A nanobody against the flagellar assembly factor FliW

Our starting design was a nanobody of 112 residues, modelled against FliW from Actinomycetes with its three CDR loops and part of its framework resting on the target. All the structures and binding effects we will discuss were predicted by computer, and none was measured at the bench.

The target, possibly a single domain of the protein: MSHEVSHGDPADFTGSASALTLVEFAEPIAGFPNEQIYTLSTIDDAGAFFSLRAAASPELRFILTPPALFFPQYAPKLDETLLSTIGAPDESDVLLFAILTVQKSISDATANLRAPIALCRSTGRAVQVVLDDESLSFREAIDR

The starting nanobody: EVQLVESGGGLVQAGGSLRLSCVASGITIDSLFFAWYRQPPGNERDWVATIVVDVTIYADSVKGRFTVSRDNAKNTLYLQMNSLEPEDTATYYCWDFLGDIWGQGTLVTVSS

Computed backbone of the complex, before any changes:
């Protein structure tokens, strides 16, 4: 039995007219209960970094990265409830993003691999999902 | 109050080199997400390079010729540009994309 997991390629955003898009969260991001509509835009043409900005409160923004860019073995399984929530027909239509955080006291950037944002490319719907895999860190360093 | 100030632009012959500087104030360079962009005359801004902590990435058109570096002691981001071509003519900007702060730019002109 193959346990291969295949997710969509975020680079498809950066190379097309849809590089800036509206994203509707099925549930608000933890800590931001009043924001459900965001815009996702590219920072670079390589598909390495993205800006996710709340449409109603543009000062609220997150910097995102596709986790596989820095963590090539990152291939979490996504359950059918998640797929249904964002309207994805299967995992290949789902784009995964990790939120980046800067730890000012140690001048380090970390990626949240435990709670990625899952975005369905065809519906524009997203949700932040907390994965059951305890080996995944909420604060994984990206300085390699 | 955060400010980014680019310098080091000028006129250079094709095949030459320049080093651009971006001096930050009100923030530290080592705690920020930066990018270099350029705007050729009459065109939109194009991405050149990105640096996040120790990770650097480059546009295909400049890969191998341009290098981004930082000097934390001087709170300065650098763009070393080698083997310059007339197509590199542009105003160059540094961008703190976490704080959404742009510098005012420095003009680079490459003559043939």

Numbering runs sequentially along each chain, with no antibody scheme, and residues are the nanobody's unless I assign them to the target. In CDR1, F33 lay against the target's strand residues I63, L100, V102 and A109. CDR2 covered target F49 and F70, while framework Y37 and W47 met the target loop from I43 to A46. CDR3 brought W95, F97 and L98 onto nonpolar surface and set D100 beside target R53 and R61. Each step mutated the best design so far, which I will call the incumbent.

1. We began with D100R, which underperformed the starting design in silico by a wide margin. The aspartate had formed salt bridges with target R53 and R61, and with arginine there, the nanobody could not be placed reliably. Putting a positive charge beside those arginines probably turned attraction into repulsion.

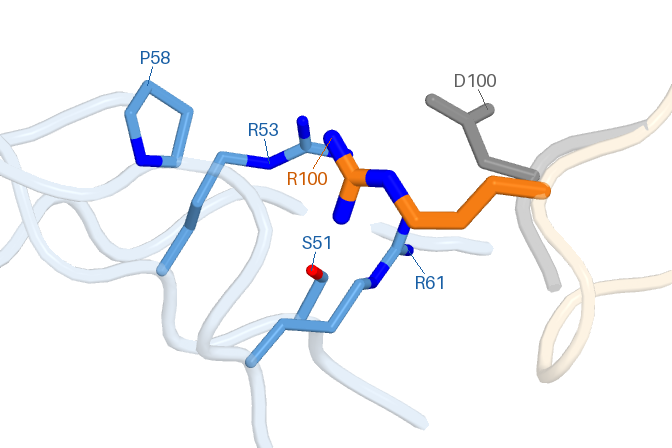
D100R, overlaid on the earlier pose near target R53 and R61, with the old side chain gray, the new one orange and target residues blue. The close-ups each come from a single predicted structure, whose polar contacts are dashed; the description keeps to bonds found in a majority of the models.

2. Next came D54G with T56E in CDR2, a pair predicted to destabilize the complex. D54 had sat near the like charge of target D143, whereas glycine made no lasting contact, and neither residue at 56 made any. F97 gained packing against target F49 as I57 lost it. Any relief of repulsion may have been outweighed by a looser loop or the added glutamate.

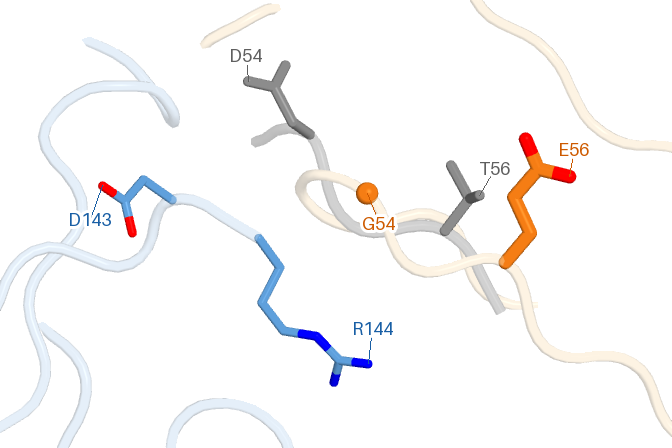
D54G and T56E, with target D143 and R144.

3. D30T with V53A greatly underperformed in silico. D30 had hydrogen-bonded to target S107, and V53 had leaned on target A109 and D143. The variant found no convincing binding arrangement, so we cannot inspect its contacts or tell which mutation did the damage.

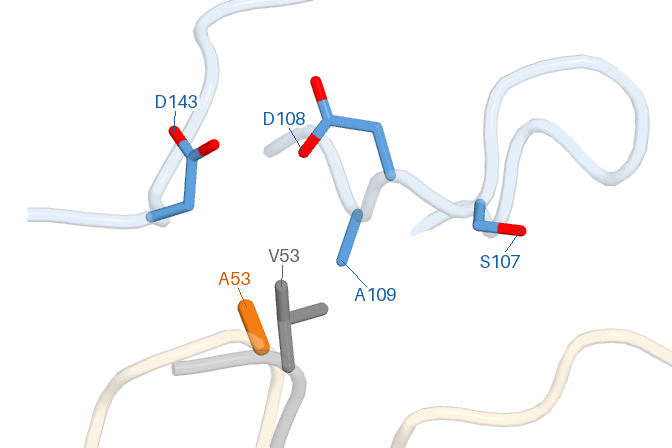
V53A, overlaid on the earlier pose beside target S107, D108, A109 and D143.

4. In CDR3, W95L and F97I were together predicted to destabilize the complex severely. Both aromatic residues had rested on target I43, and F97 also touched target I63 and made a backbone hydrogen bond to target R61. No dependable pose remained, perhaps because smaller, branched side chains could not cover the surface the rings had.

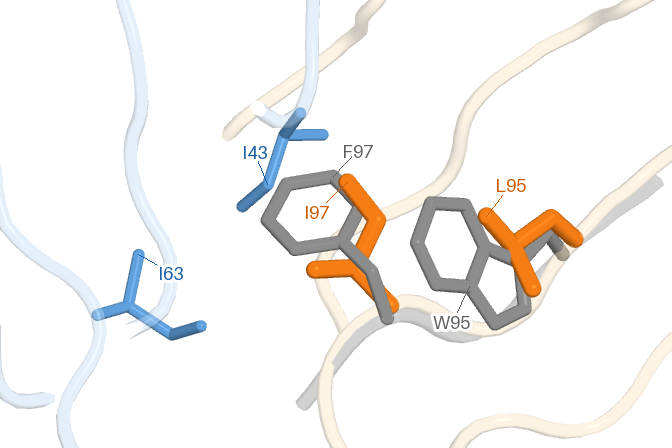
W95L and F97I, with target I43 and I63.

5. The combination of S31W and D100G underperformed badly in silico. S31 had only grazed target V102 and K104, while D100 had paired with the target's arginines. The variant's placement was uncertain. Losing the acid is a plausible cause, given step 1, though the bulky tryptophan may have contributed.

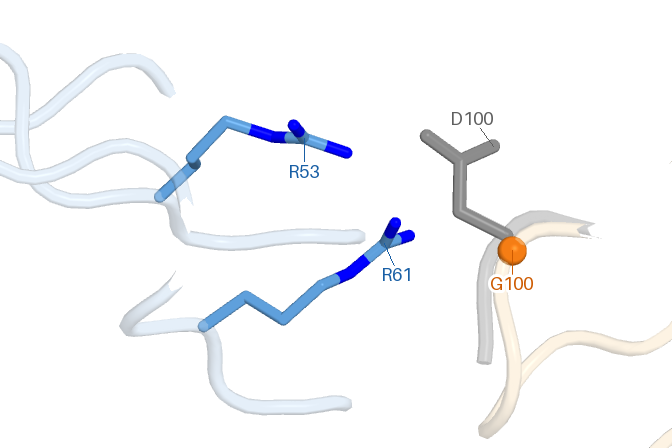
D100G, overlaid on the earlier pose beside target R53 and R61.

6. For V52I with L98Q, the prediction was strong destabilization. V52 had lain against target F49, and L98 against target I63 and V102, but the variant had no well-defined pose. A polar amide may suit that greasy patch poorly, or the larger isoleucine may have crowded its neighbours.

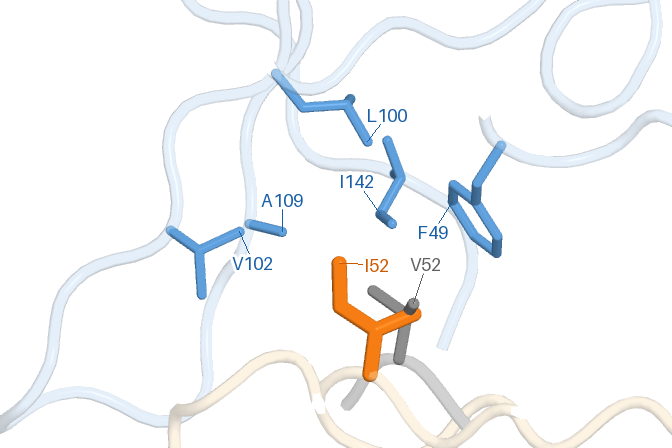
V52I, among target F49, L100, V102, A109 and I142.

7. D54Y with L98F underperformed the incumbent, still our starting design, by a large margin in silico. The tyrosine merely brushed target S107 and D143. The phenylalanine kept leucine's packing against target I63 and V102 and added a backbone hydrogen bond to target R61. These contacts do not explain the loss.

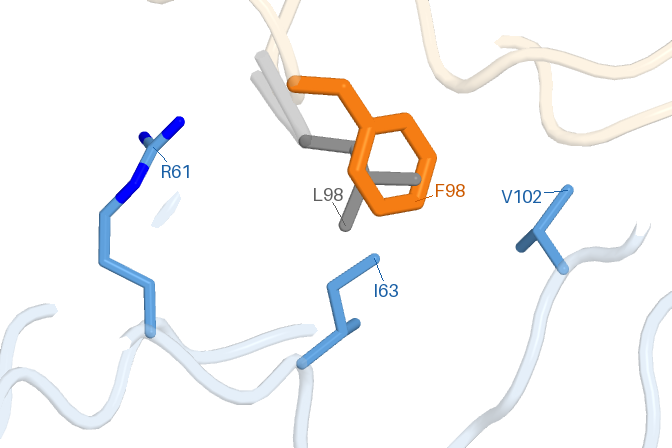
L98F, with target R61, I63 and V102.

8. T28S with G99L outperformed the starting design in silico and became the incumbent. Position 28 had no consistent contact before or after. Leucine at 99 just reached target R61, where glycine had held no contact, and V53 gained packing against target D108. Replacing a flexible glycine may have steadied CDR3, but neither mutation was tested alone.

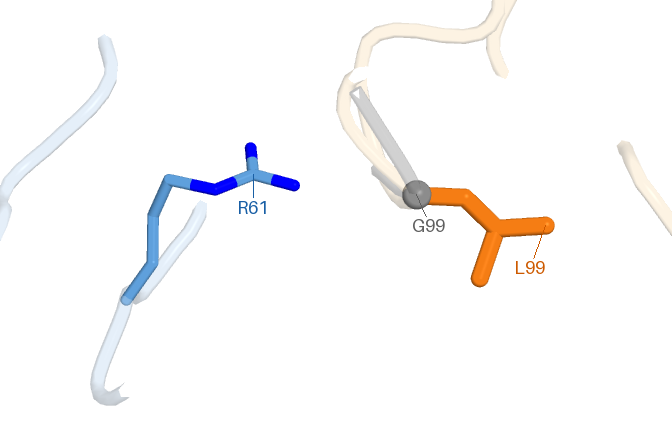
G99L, beside target R61.

9. On that background, D54N and I57K were predicted to destabilize the complex greatly. Position 54 made no steady contact as either aspartate or asparagine. I57 had packed against target D44 and F49, and lysine exchanged both for target A48. The loss of a branched, nonpolar partner for the aromatic ring is a likely explanation.

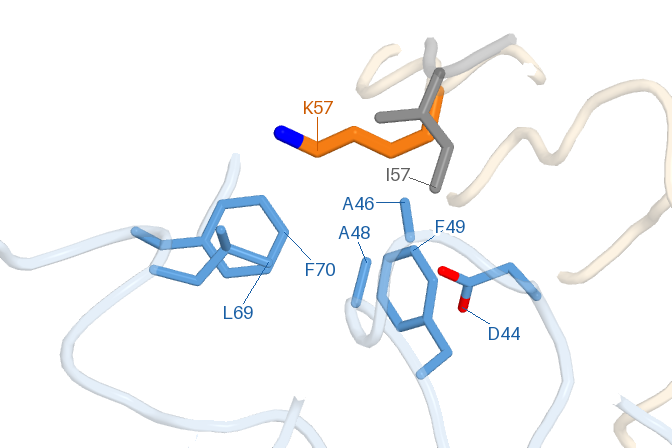
I57K, with target D44, A48, F49 and their neighbours.

10. I29Q paired with D54N was predicted to stabilize the complex, and both mutations were carried forward. Residue 29 only skimmed target K104 in either form. N54, however, now packed against target D143 and hydrogen-bonded to it. An amide can donate a hydrogen bond to a carboxylate that another acid would repel, which may explain the gain, although I29Q could share the credit. The result also cast more suspicion on I57K in step 9.

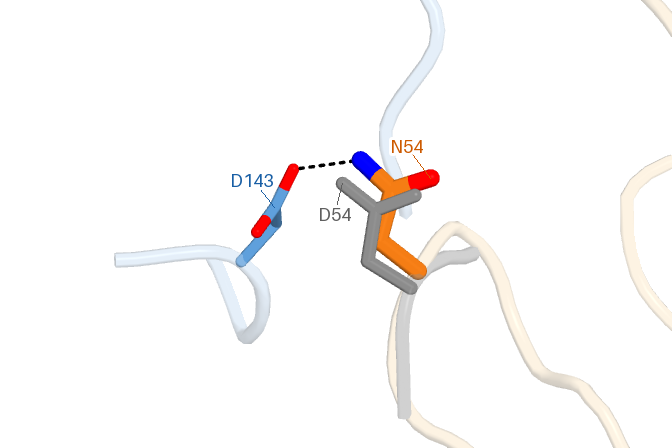
D54N, beside target D143.

11. The single mutation F33L heavily underperformed the new incumbent in silico. The ring had spanned target I63, L100, V102 and A109, and with leucine no trustworthy pose emerged. Since leucine is also nonpolar, this patch seemed to need the size or flat shape of phenylalanine as well.

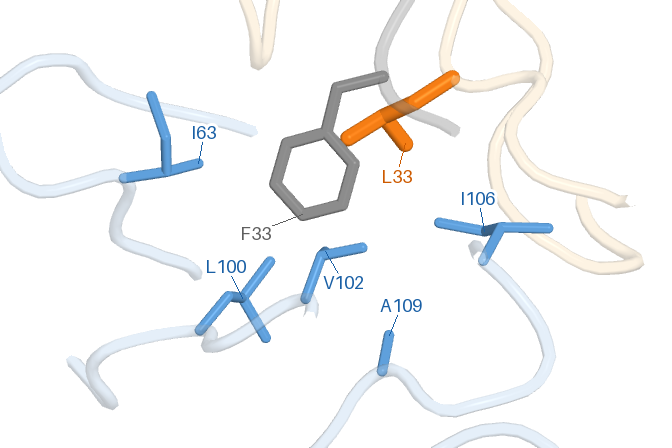
F33L, among target I63, L100, V102, I106 and A109.

12. V55K with D100Y brought a large predicted destabilization. V55 had rested on target F70, while D100 in this incumbent formed a salt bridge with target R53 and packed against target R61. The variant could not be positioned with confidence. Either a new charge beside the target's ring or the missing acid could have been responsible.

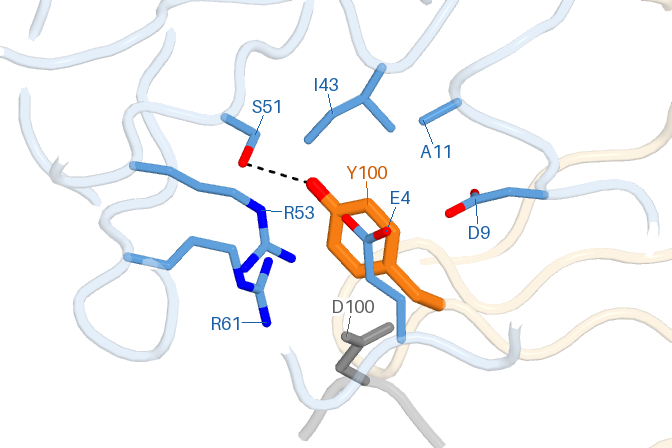
D100Y, with target residues including I43, R53 and R61.

13. L99N, on its own, outperformed the incumbent in silico and replaced it. Asparagine touched target R61 only lightly, as leucine had, and V52 lost its packing against target I142. The contacts leave this gain unexplained, though they suggest that position 99 had not been serving as a hydrophobic anchor.

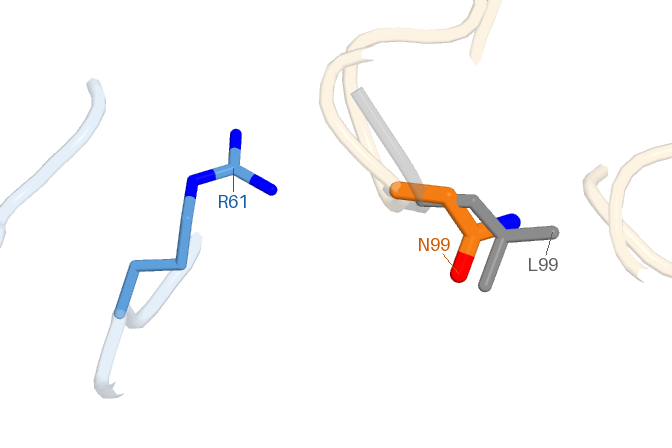
L99N, beside target R61.

14. V53S roughly matched the incumbent in silico and was not kept. Valine had packed against target D108, A109, I142 and D143, and serine retained only target D108, adding a hydrogen bond to it. Meanwhile V52 regained target I142 and D100 recovered its salt bridge with target R61, while L98 lost its backbone hydrogen bond to that arginine and its packing against target V102. Gains and losses apparently cancelled.

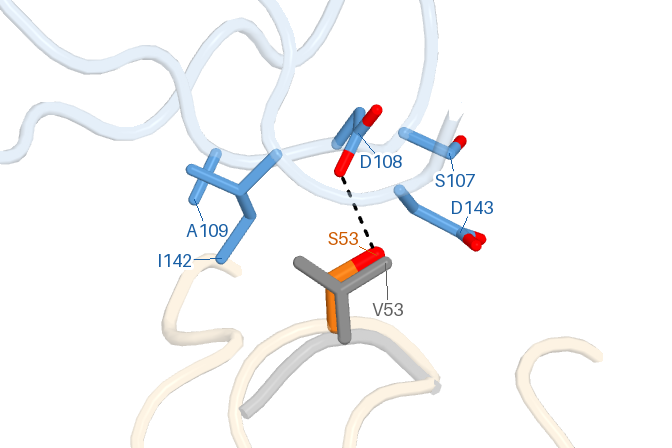
V53S, among target S107, D108, A109, I142 and D143.

15. Together, N54G and N99R were predicted to destabilize the complex sharply. Glycine gave up the hydrogen bond to target D143, leaving only a glancing contact. R99 made a backbone hydrogen bond to target R61, and Y37 reached target A17, but D30 lost its salt bridge and packing with target K104, and L32 came away from target D108. The missing amide may have mattered, as may the extra positive charge near a target arginine.

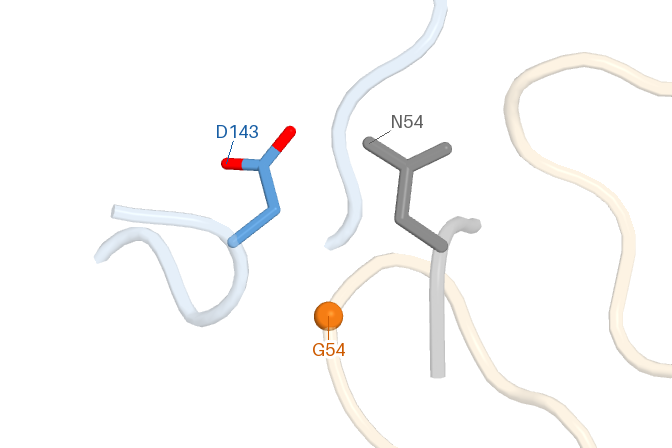
N54G, beside target D143.

16. N54P with D100N underperformed the incumbent by a long way in silico. N54 had hydrogen-bonded to target D143 and D100 had paired with target R53, but the variant yielded no reliable pose. Proline cannot donate that hydrogen bond and constrains the backbone, while asparagine keeps aspartate's shape without its charge. Either could account for the result.

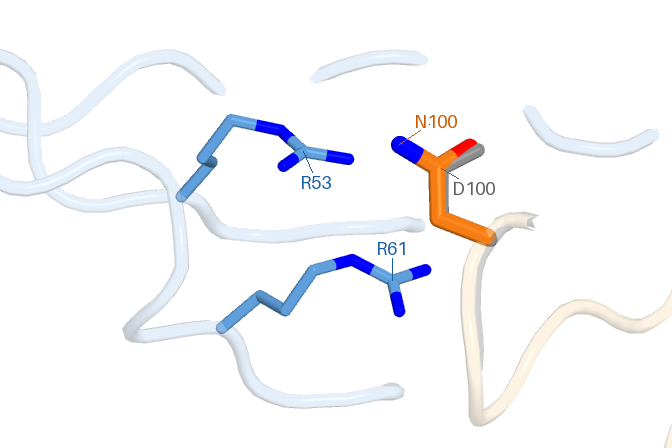
D100N, overlaid on the earlier pose beside target R53 and R61.

The best design overall was therefore the one from step 13. It carried T28S, I29Q, D54N and G99N relative to the start, which it far outperformed in silico, and its interface was predicted with confidence. In that model, framework R45 and Y93 also packed against target F13.

Its sequence: EVQLVESGGGLVQAGGSLRLSCVASGISQDSLFFAWYRQPPGNERDWVATIVVNVTIYADSVKGRFTVSRDNAKNTLYLQMNSLEPEDTATYYCWDFLNDIWGQGTLVTVSS

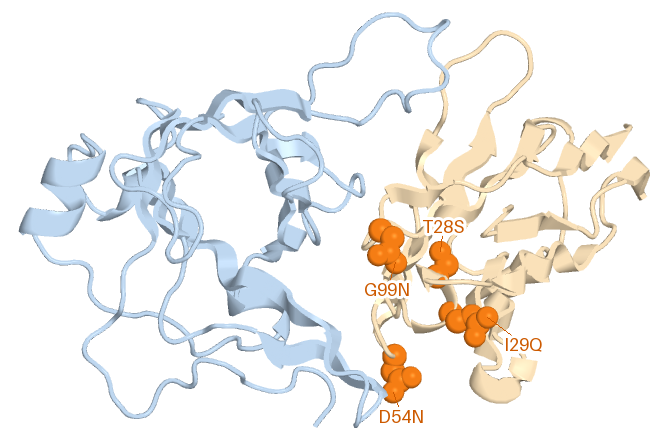
The whole final complex, with the target pale blue, the nanobody pale orange and the side chains changed by T28S, I29Q, D54N and G99N as orange spheres.

So what does this target want from a binder? The predictions favor an aromatic ring at 33, over target I63, L100, V102 and A109, and an acid at 100, facing target R53 and R61. Single mutations support both points. On the weaker evidence of paired mutations, they favor aromatic W95 and F97 against target I43, nonpolar V52, V55 and I57 over target F49 and F70, leucine at 98 by target V102, aspartate at 30 near target K104, and a neutral hydrogen-bond donor, asparagine, at 54 opposite target D143. They prefer asparagine to leucine at 99 and accept either valine or serine at 53. They argue against shrinking the aromatic anchors, removing or reversing the charge at 100 and, more tentatively, placing glycine, proline or tyrosine at 54 or lysine and glutamine on the target's nonpolar patches.